Side-chain swaps in an antibody Fv against an archaeal DUF1284 domain-containing protein

Target sequence: MEKKLSKYEIELRPHHVLRYINYIKNPKANHFAEFRKIKGDFHSDKLVKHWINTLKSLFENPKLRFKYVQGIDSICKKCEHNKECHDKDHEYYKIVKKADKDAIKNILELEFGKVYTAKFLWELFRRKGWL

Starting Fv sequence: VH: DVQLQESGPSLVKPSQTLSLTCSVTGDSLSEGFLSWIRKFPGNRLEYMGYVFFFAFMYYNPSLKSRISITRDTSKNQYYLDLNSVTTEDTATYYCANPGFDYWGQGTLVTVSA VL: DIVLTQSPATLSVTPGNSVSLSCRASQSVDTAVHWYQQKSHESPRLLIKAASQLESGIPSRFSGSGSGTDFTLSINSVETEDFGMYFCQQKYNGKRTFGGGTKLEIK

Structure prediction before any mutation:
């Protein structure tokens, strides 16, 4: 029984994907400075590595399946600030919720809950001129 | 409803940096991404780029080395910096929301010695 | 690079008549074409999204059609308020290129 079948559904918030695109285009820039300012704390090196590895696997595995979600995604499950991002009364909740809705509708032009392949996403990014 | 307003200098000398501000008011666009577009004399429009949360941005490749689009979340303001301008950068500059259904009034910037 | 060619450059029409404005892309952009109106001293106004989707608040005399490389904006029974510039824009890639525009003027 192949392990790949159990790993094919990754859940992702749109801004986690867009941040990774910036990271691979400009790896020397401090891509987390704005994020830390919004959240008020550092993300641990462990969380940053988890974010990188999760997104890297998407770009290395053409048949990997994923969907966009509005709530807790595969990266949020290991985030120190998970409660703040998903607490409806927290300032960061409103910011990120709006950011993800804008990103999916107007930047990615895709849908929450729909399953995509990694290959589809690569072709979309090339067409948009991001990679 | 959302209102967008550009502000900044109307005259800039060649080789200087053009710096503009877009101020956003209203309930549905206080947080998100914003685009800059310019219209040249002769009515040609050019999409310049956008900035989004978490330092995500896109710049038109023709402007990539000269353009910077940033934001200040505390002021709900977005900024355009265009370095090393020439007379060919004379245009009316607009900011627009993600759906392009709201545009600022535009501000004419003349680049002249 | 995707080039959008609008024709004609100027279109003269008597109010009450119908017109069609052309936008031709140098390569397929699927249905990712938007249409804008810009009157003198005004900001651009979105009319049509995704080739054929009429924007809320735009009069039904406006319609859009096309896919691939050939796109048309149609105005049935032109009114005096419709005169001005019309632009197409592709959103197929990140450059989001505009066409050169068509000026609609009174005959």
């Amino acid at each position: 029984m192949e392990k790949k079948l159990s790993k094919y559904e990754i859940e992702l918030r749109p801004h986690h994907v867009l941040r990774y695109i910036n990271y691979i285009k400009n790896p020397k820039a401090n891509h987390f400075a704005e994020f830390r300012k919004i959240k008020g704390d550092f993300h641990s090196d462990k969380l940053v590595k988890h974010w990188i590895n999760t997104l890297k696997s998407l770009f290395e595995n053409p048949k990997l399946r994923f969907k966009y979600v509005q709530g807790i995604d595969s990266i949020c499950k290991k985030c120190e600030h998970n409660k703040e991002c998903h607490d409806k009364d927290h300032e960061y909740y409103k910011i990120v919720k709006k950011a993800d809705k804008d990103a999916i509708k107007n930047i990615l032009e895709l849908e929450f809950g729909k399953v995509y392949t990694a290959k589809f996403l690569w072709e979309l990014f090339r067409r948009k001129g991001w990679l | 409803d959302v209102q967008l307003q550009e502000s900044g200098p109307s005259l800039v000398k060649p080789s200087q940096t053009l710096s503009l501000t877009c101020s956003v008011t209203g309930d549905s666009l206080s947080e998100g991404f914003l685009s800059w577009i310019r219209k040249f004399p002769g009515n040609r429009l050019e999409y310049m780029g956008y900035v989004f949360f978490f330092a995500f941005m896109y710049y038109n490749p023709s402007l990539k080395s000269r353009i910077s689009i940033t934001r200040d979340t505390s002021k709900n303001q977005y900024y355009l910096d265009l370095n090393s301008v020439t007379t060919e950068d004379t245009a009316t500059y607009y900011c627009a929301n993600p759906g392009f259904d709201y545009w600022g009034q535009g501000t004419l910037v003349t680049v002249s010695a | 690079d995707i080039v959008l060619t609008q024709s004609p450059a100027t279109l003269s029409v008597t109010p009450g008549n119908s017109v069609s404005l052309s936008c031709r892309a140098s390569q397929s952009v699927d249905t990712a074409v938007h249409w804008y109106q810009q009157k003198s001293h005004e900001s651009p106004r979105l009319l049509i999204k995704a080739a054929s989707q009429l924007e809320s608040g735009i009069p039904s005399r406006f319609s859009g059609s096309g896919s691939g490389t050939d796109f048309t904006l149609s105005i049935n029974s032109v009114e005096t308020e419709d005169f001005g510039m019309y632009f197409c824009q592709q959103k197929y890639n990140g450059k989001r290129t505009f066409g050169g525009g068509t000026k609609l003027e009174i005959k």

The site was mostly helical, taking in the target's H15 to N22 and K94 to I107, along with E109 and R127 to W130. Binder residues are marked HC (heavy chain) or LC (light chain) and numbered sequentially along each chain, while unmarked residues belong to the target. At the start, aromatic residues of CDR-H2 lay against L18, I21, A99, I107 and their neighbours, and CDR-L3 made polar contacts from N106 to K128.

Nothing here was measured: the structures were predicted, and every statement about binding was inferred from them. Each mutant was built on the best design so far, the incumbent, and compared with it.

The first mutant carried HC E31S, in CDR-H1, where the glutamate only grazed I95. Predicted affinity was higher, and this mutant became the incumbent. The serine lay against K98, A99 and D102 and hydrogen-bonded to D102. A small, neutral hydroxyl probably suited the neighbourhood of that aspartate better than a second carboxylate did.

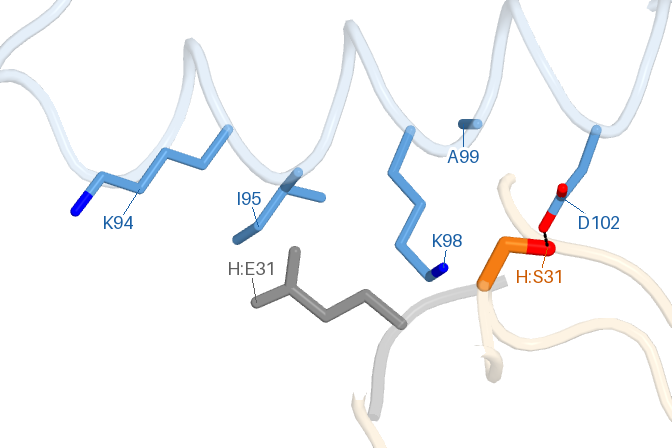
HC E31S near the target's I95, K98, A99 and D102, with the old side chain gray, the new one orange and target residues blue. Here and below, any dashes link polar atoms that lie close in one sampled model; some don't hold up in repeat predictions, and the text doesn't count them.

Next, LC A32S in CDR-L1 was combined with LC Y92W in CDR-L3. The alanine had no steady contact, while the tyrosine rested on R127 and made a backbone hydrogen bond to it. Predicted binding improved, and both swaps were kept. The serine hydrogen-bonded to E109, and the tryptophan preserved the contacts with R127. Either the added bond or a broader ring against the arginine could have helped, but the two were not tested apart.

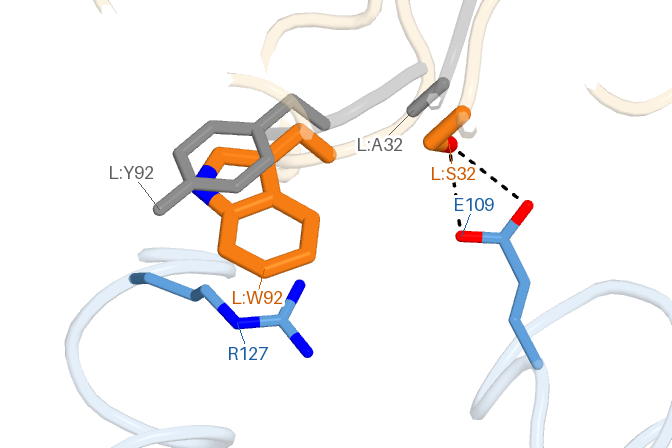
LC A32S and LC Y92W with the target's E109 and R127.

HC F33Q replaced a CDR-H1 ring that packed against D102, A103 and I107. This mutant ranked lower and was set aside. Of those partners, the glutamine retained only I107. A flexible, polar amide presumably covered this stretch of helix less well than a flat, nonpolar ring.

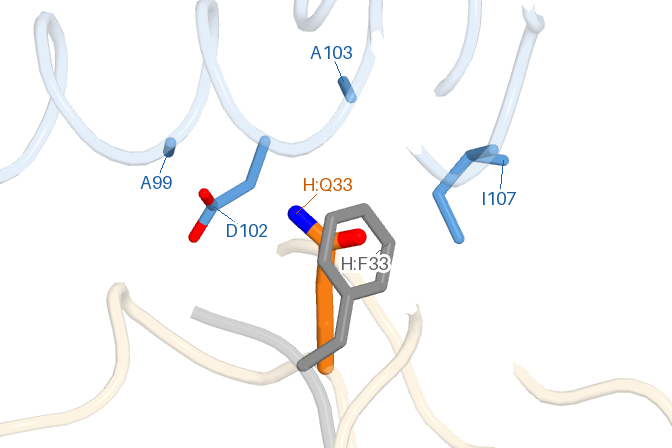
HC F33Q beside the target's D102, A103 and I107.

HC F56W and LC G94V were then made together. The CDR-H2 phenylalanine sat on L18, I21 and W130, and the CDR-L3 glycine shared a backbone-to-backbone hydrogen bond with K128. By the model, the mutant was far less likely to bind, and the incumbent stayed. No reliable pose emerged, so there were no new contacts to interpret. Both swaps added bulk, and either or both might have been responsible.

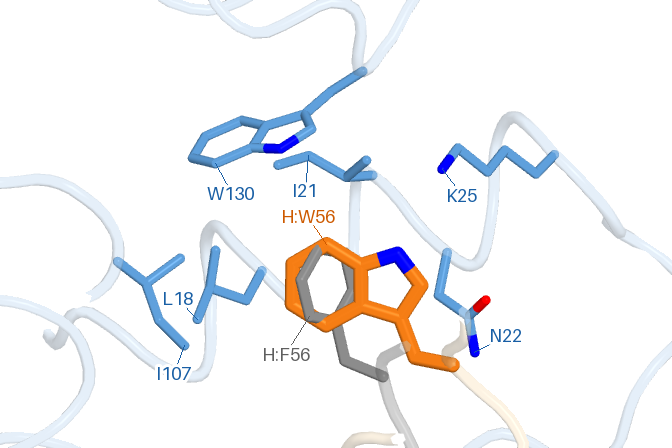
HC F56W with the target's L18, I21 and W130.

HC S31D returned to the serine in CDR-H1, which in the current incumbent only brushed I95, K98 and A99. Predicted binding was weaker, so the serine remained. The aspartate made just a glancing contact with I95. Both acidic residues tried here had now fared worse than serine, which suggested that negative charge was unwelcome, perhaps because of D102.

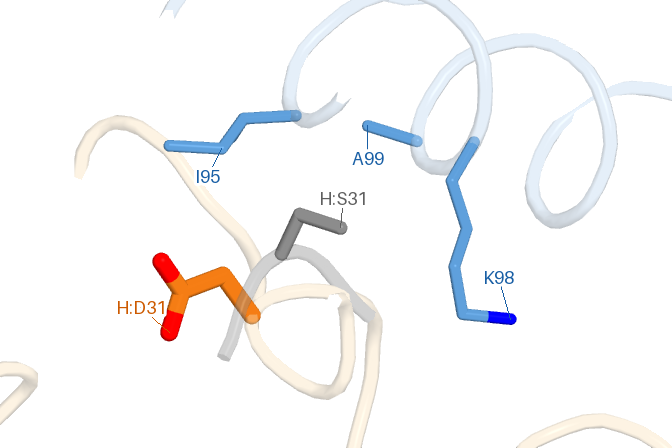
HC S31D near the target's I95, K98 and A99.

HC Y58F removed the hydroxyl from a CDR-H2 tyrosine that leaned on W130. Predicted binding was essentially unchanged, and the swap was not adopted. The phenylalanine still met W130, and HC Y50 picked up a hydrogen bond to the same residue. The ring apparently supplied the contact, with little need for its hydroxyl.

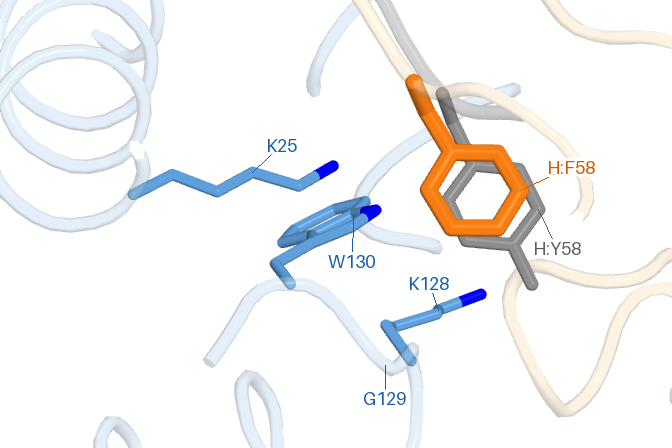
HC Y58F beside the target's W130.

The next mutant paired HC F54W with LC K91R. The CDR-H2 phenylalanine touched H15, R19, E34 and F35, and the CDR-L3 lysine made a backbone hydrogen bond to K128. It ranked about level with the incumbent, which was retained. The tryptophan lost H15 but kept the other partners and hydrogen-bonded to E34, while the arginine preserved the bond to K128. Gains and losses may have balanced, although neither swap could be judged alone.

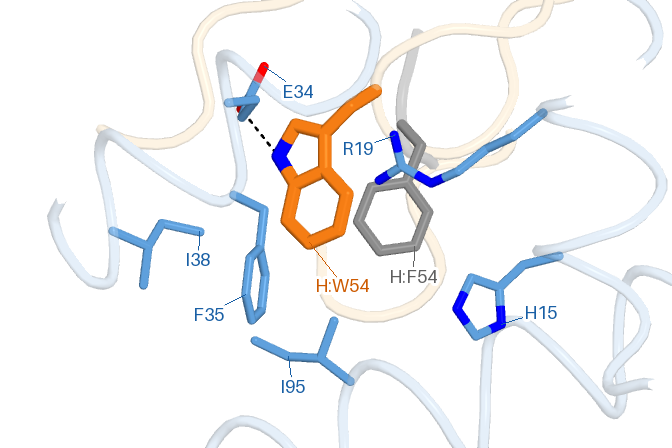
HC F54W among the target's H15, R19, E34 and F35.

HC A55D put a charge into CDR-H2, at an alanine whose backbone hydrogen-bonded to N22. Predicted affinity was higher, and the aspartate was carried forward. It made the same backbone bond and nothing new, so its own contacts did not explain the gain. Elsewhere, HC F52 and HC F56 gained packing on I107, HC F33 traded A103 for N106, and HC F54 lost E34. The bond between LC G94 and K128 also lapsed. The benefit may have come indirectly, from how the loop settled.

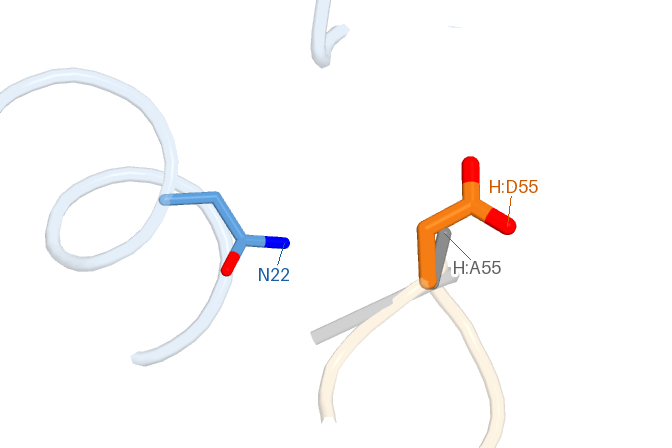
HC A55D next to the target's N22.

HC F53L exchanged a CDR-H2 ring lying on I95 for a branched aliphatic side chain. Predicted binding was much weaker, and the phenylalanine stayed. The leucine still touched I95 and also reached A99, so the contacts gave no clear account of the loss. The ring's area or rigidity may have mattered in a way that hydrophobicity alone could not replace.

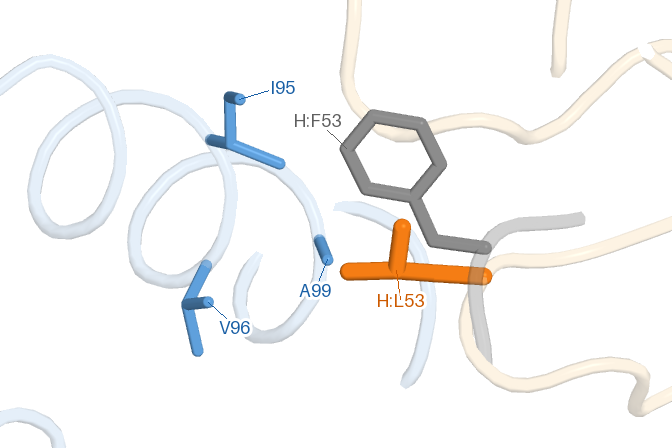
HC F53L with the target's I95, V96 and A99.

LC G94L added a side chain where the glycine now only skimmed K128. The mutant ranked far lower and was discarded. The leucine packed against K128 and W130, but HC Y50 lost I107 and LC S32 lost its hydrogen bond to E109. Making room for the leucine seemed to have disturbed contacts worth more than those it added.

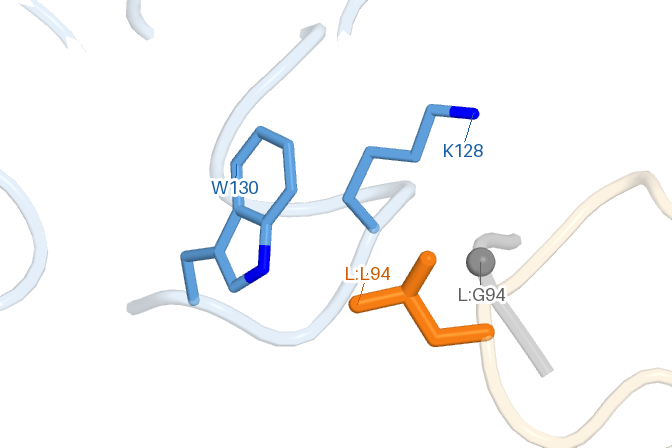
LC G94L beside the target's K128 and W130.

LC G94K placed a long, charged side chain at the same glycine by K128. Predicted affinity was much lower, leaving the incumbent in place. The lysine lay against K128 and G129 and hydrogen-bonded to the G129 backbone, but the same contacts with I107 and E109 disappeared, as did HC S31 packing on K98. Since nonpolar and charged replacements both cost heavily, the position probably needed the small size or backbone freedom of glycine. That would also fit the earlier mutant containing LC G94V.

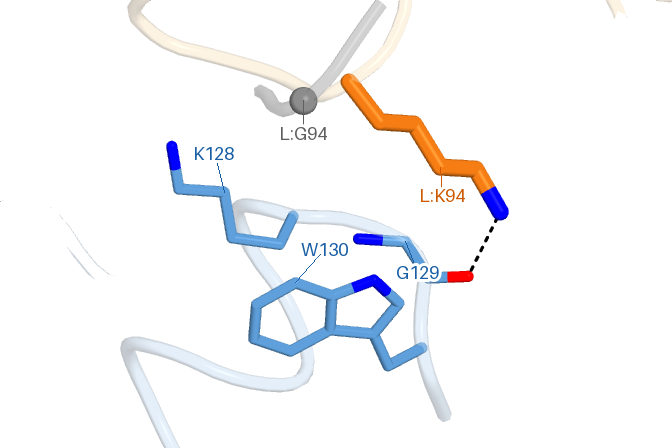
LC G94K beside the target's K128, G129 and W130.

HC F56Y added a hydroxyl to the ring that now contacted L18, I21, I107 and W130. Predicted binding was reduced, and the swap was dropped. The Fv shifted on the target, leaving the tyrosine against K25 instead, and HC F52 lost A99 and A103. The nonpolar patch probably had little room for anything beyond phenylalanine, a reading consistent with the earlier mutant containing HC F56W.

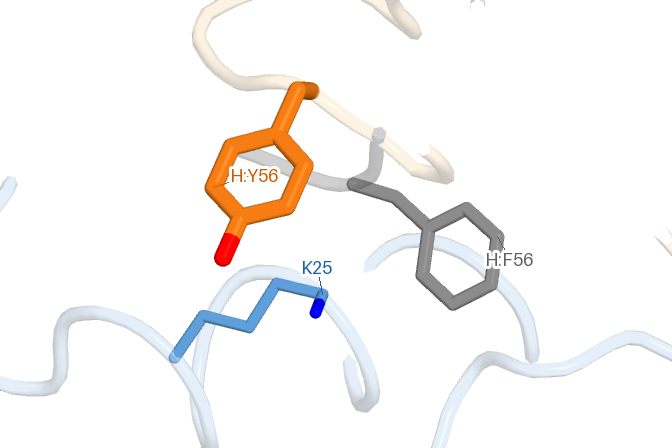
HC F56Y near the target's K25, with the old binder laid onto the new pose.

HC F52W enlarged the CDR-H2 ring that spanned L18, A99, A103 and I107. The model made this mutant far less likely to bind, so the incumbent stood. The tryptophan kept L18, A99 and A103 but reached H15 in place of I107, and LC K91 no longer packed on E109. The larger indole probably fitted poorly between the helices, though these modest contact changes only partly explained so large a loss.

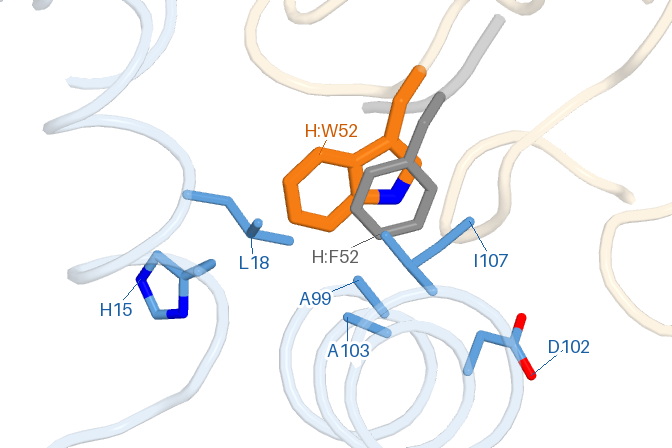
HC F52W among the target's H15, L18, A99, A103 and I107.

HC L29I moved the branch point of a CDR-H1 side chain that rested on K94. Predicted affinity was about the same, and the leucine was left in place. The isoleucine touched I95 and K98 as well as K94. These extra contacts, probably at the rim of the interface, seemed to be worth little.

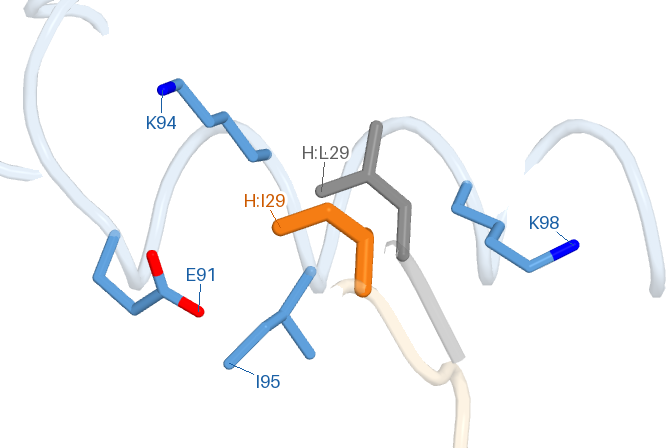
HC L29I near the target's K94, I95 and K98.

HC F54Y was then tried with LC K91R. In this incumbent the phenylalanine packed on H15, R19 and F35 and made a backbone hydrogen bond to N22, while the lysine lay on E109 and made its backbone bond to K128. Predicted binding was weaker, and neither swap was kept. The tyrosine gained E34 but lost F35 and the N22 bond. The arginine held K128 but left E109, as did LC S32. These losses may have outweighed a new salt bridge from HC D27 to K98. LC K91R had appeared in a neutral pair before, but on a different incumbent, so the tyrosine could not be singled out.

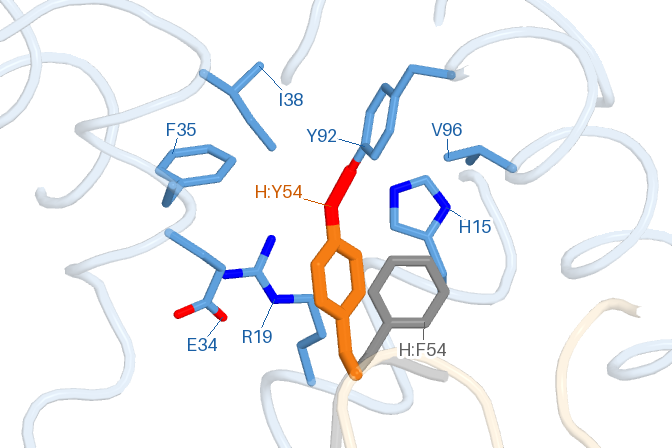
HC F54Y among the target's H15, R19, E34 and F35.

HC G99V gave a side chain to a CDR-H3 glycine that lightly touched N106. This mutant ranked higher and replaced the incumbent. The valine packed against D102, as HC F52 now did too. HC P98 exchanged its packing on N106 for a backbone hydrogen bond, and LC K91 bonded to the N106 backbone. The valine probably filled spare space beside the helix and may have steadied the loop.

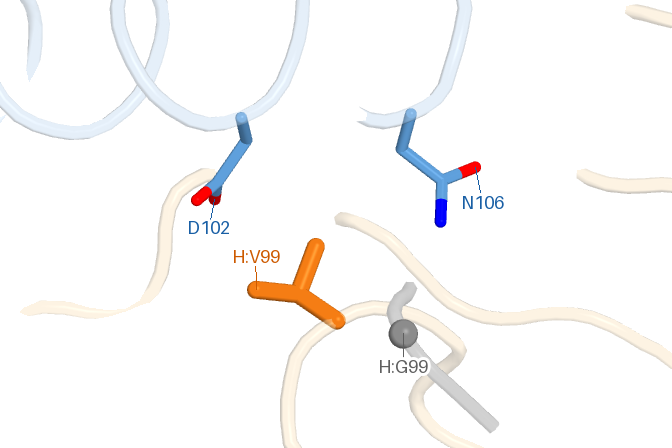
HC G99V with the target's D102 and N106.

That mutant was the best overall, combining HC E31S, A55D and G99V with LC A32S and Y92W. Its predicted binding was far stronger than that of the starting Fv, and its interface was modelled with confidence.

Final Fv sequence: VH: DVQLQESGPSLVKPSQTLSLTCSVTGDSLSSGFLSWIRKFPGNRLEYMGYVFFFDFMYYNPSLKSRISITRDTSKNQYYLDLNSVTTEDTATYYCANPVFDYWGQGTLVTVSA VL: DIVLTQSPATLSVTPGNSVSLSCRASQSVDTSVHWYQQKSHESPRLLIKAASQLESGIPSRFSGSGSGTDFTLSINSVETEDFGMYFCQQKWNGKRTFGGGTKLEIK

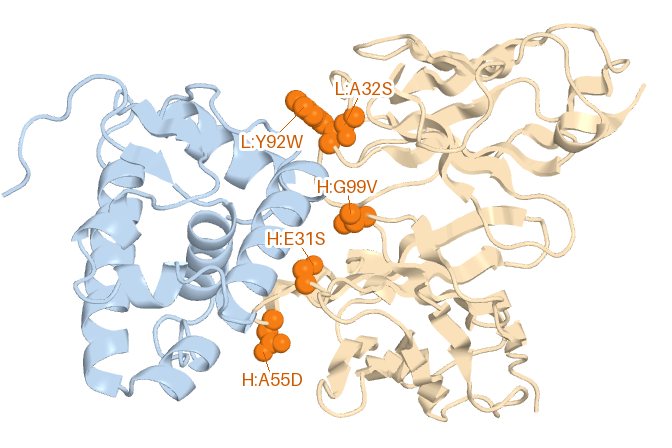
The final complex, with the target pale blue, the binder pale orange and side chains that differ from the start as orange spheres.

For this target, the predictions favored an aromatic core with closely matched shapes. Phenylalanine was preferred at HC 52 against L18, A99, A103 and I107, at HC 53 on I95, at HC 56 on L18, I21 and W130, and at HC 33 beside I107. HC F54 covered H15 and R19, and tryptophan was tolerated there in a paired swap. Around the core, the model favored serine at HC 31, aspartate at HC 55 and valine at HC 99 against D102, while HC 29 and HC 58 accepted conservative changes. On the light chain it favored LC S32 bonding to E109 together with LC W92 on R127, with LC K91 and LC R96 retained as hydrogen-bond partners for N106.

The predictions argued against an acid at HC 31, larger rings at HC 52 or HC 56, loss of the ring at HC 33 or HC 53, and replacement of LC G94. Added contacts were a poor guide by themselves, particularly when they came at the expense of existing ones with I107 and E109.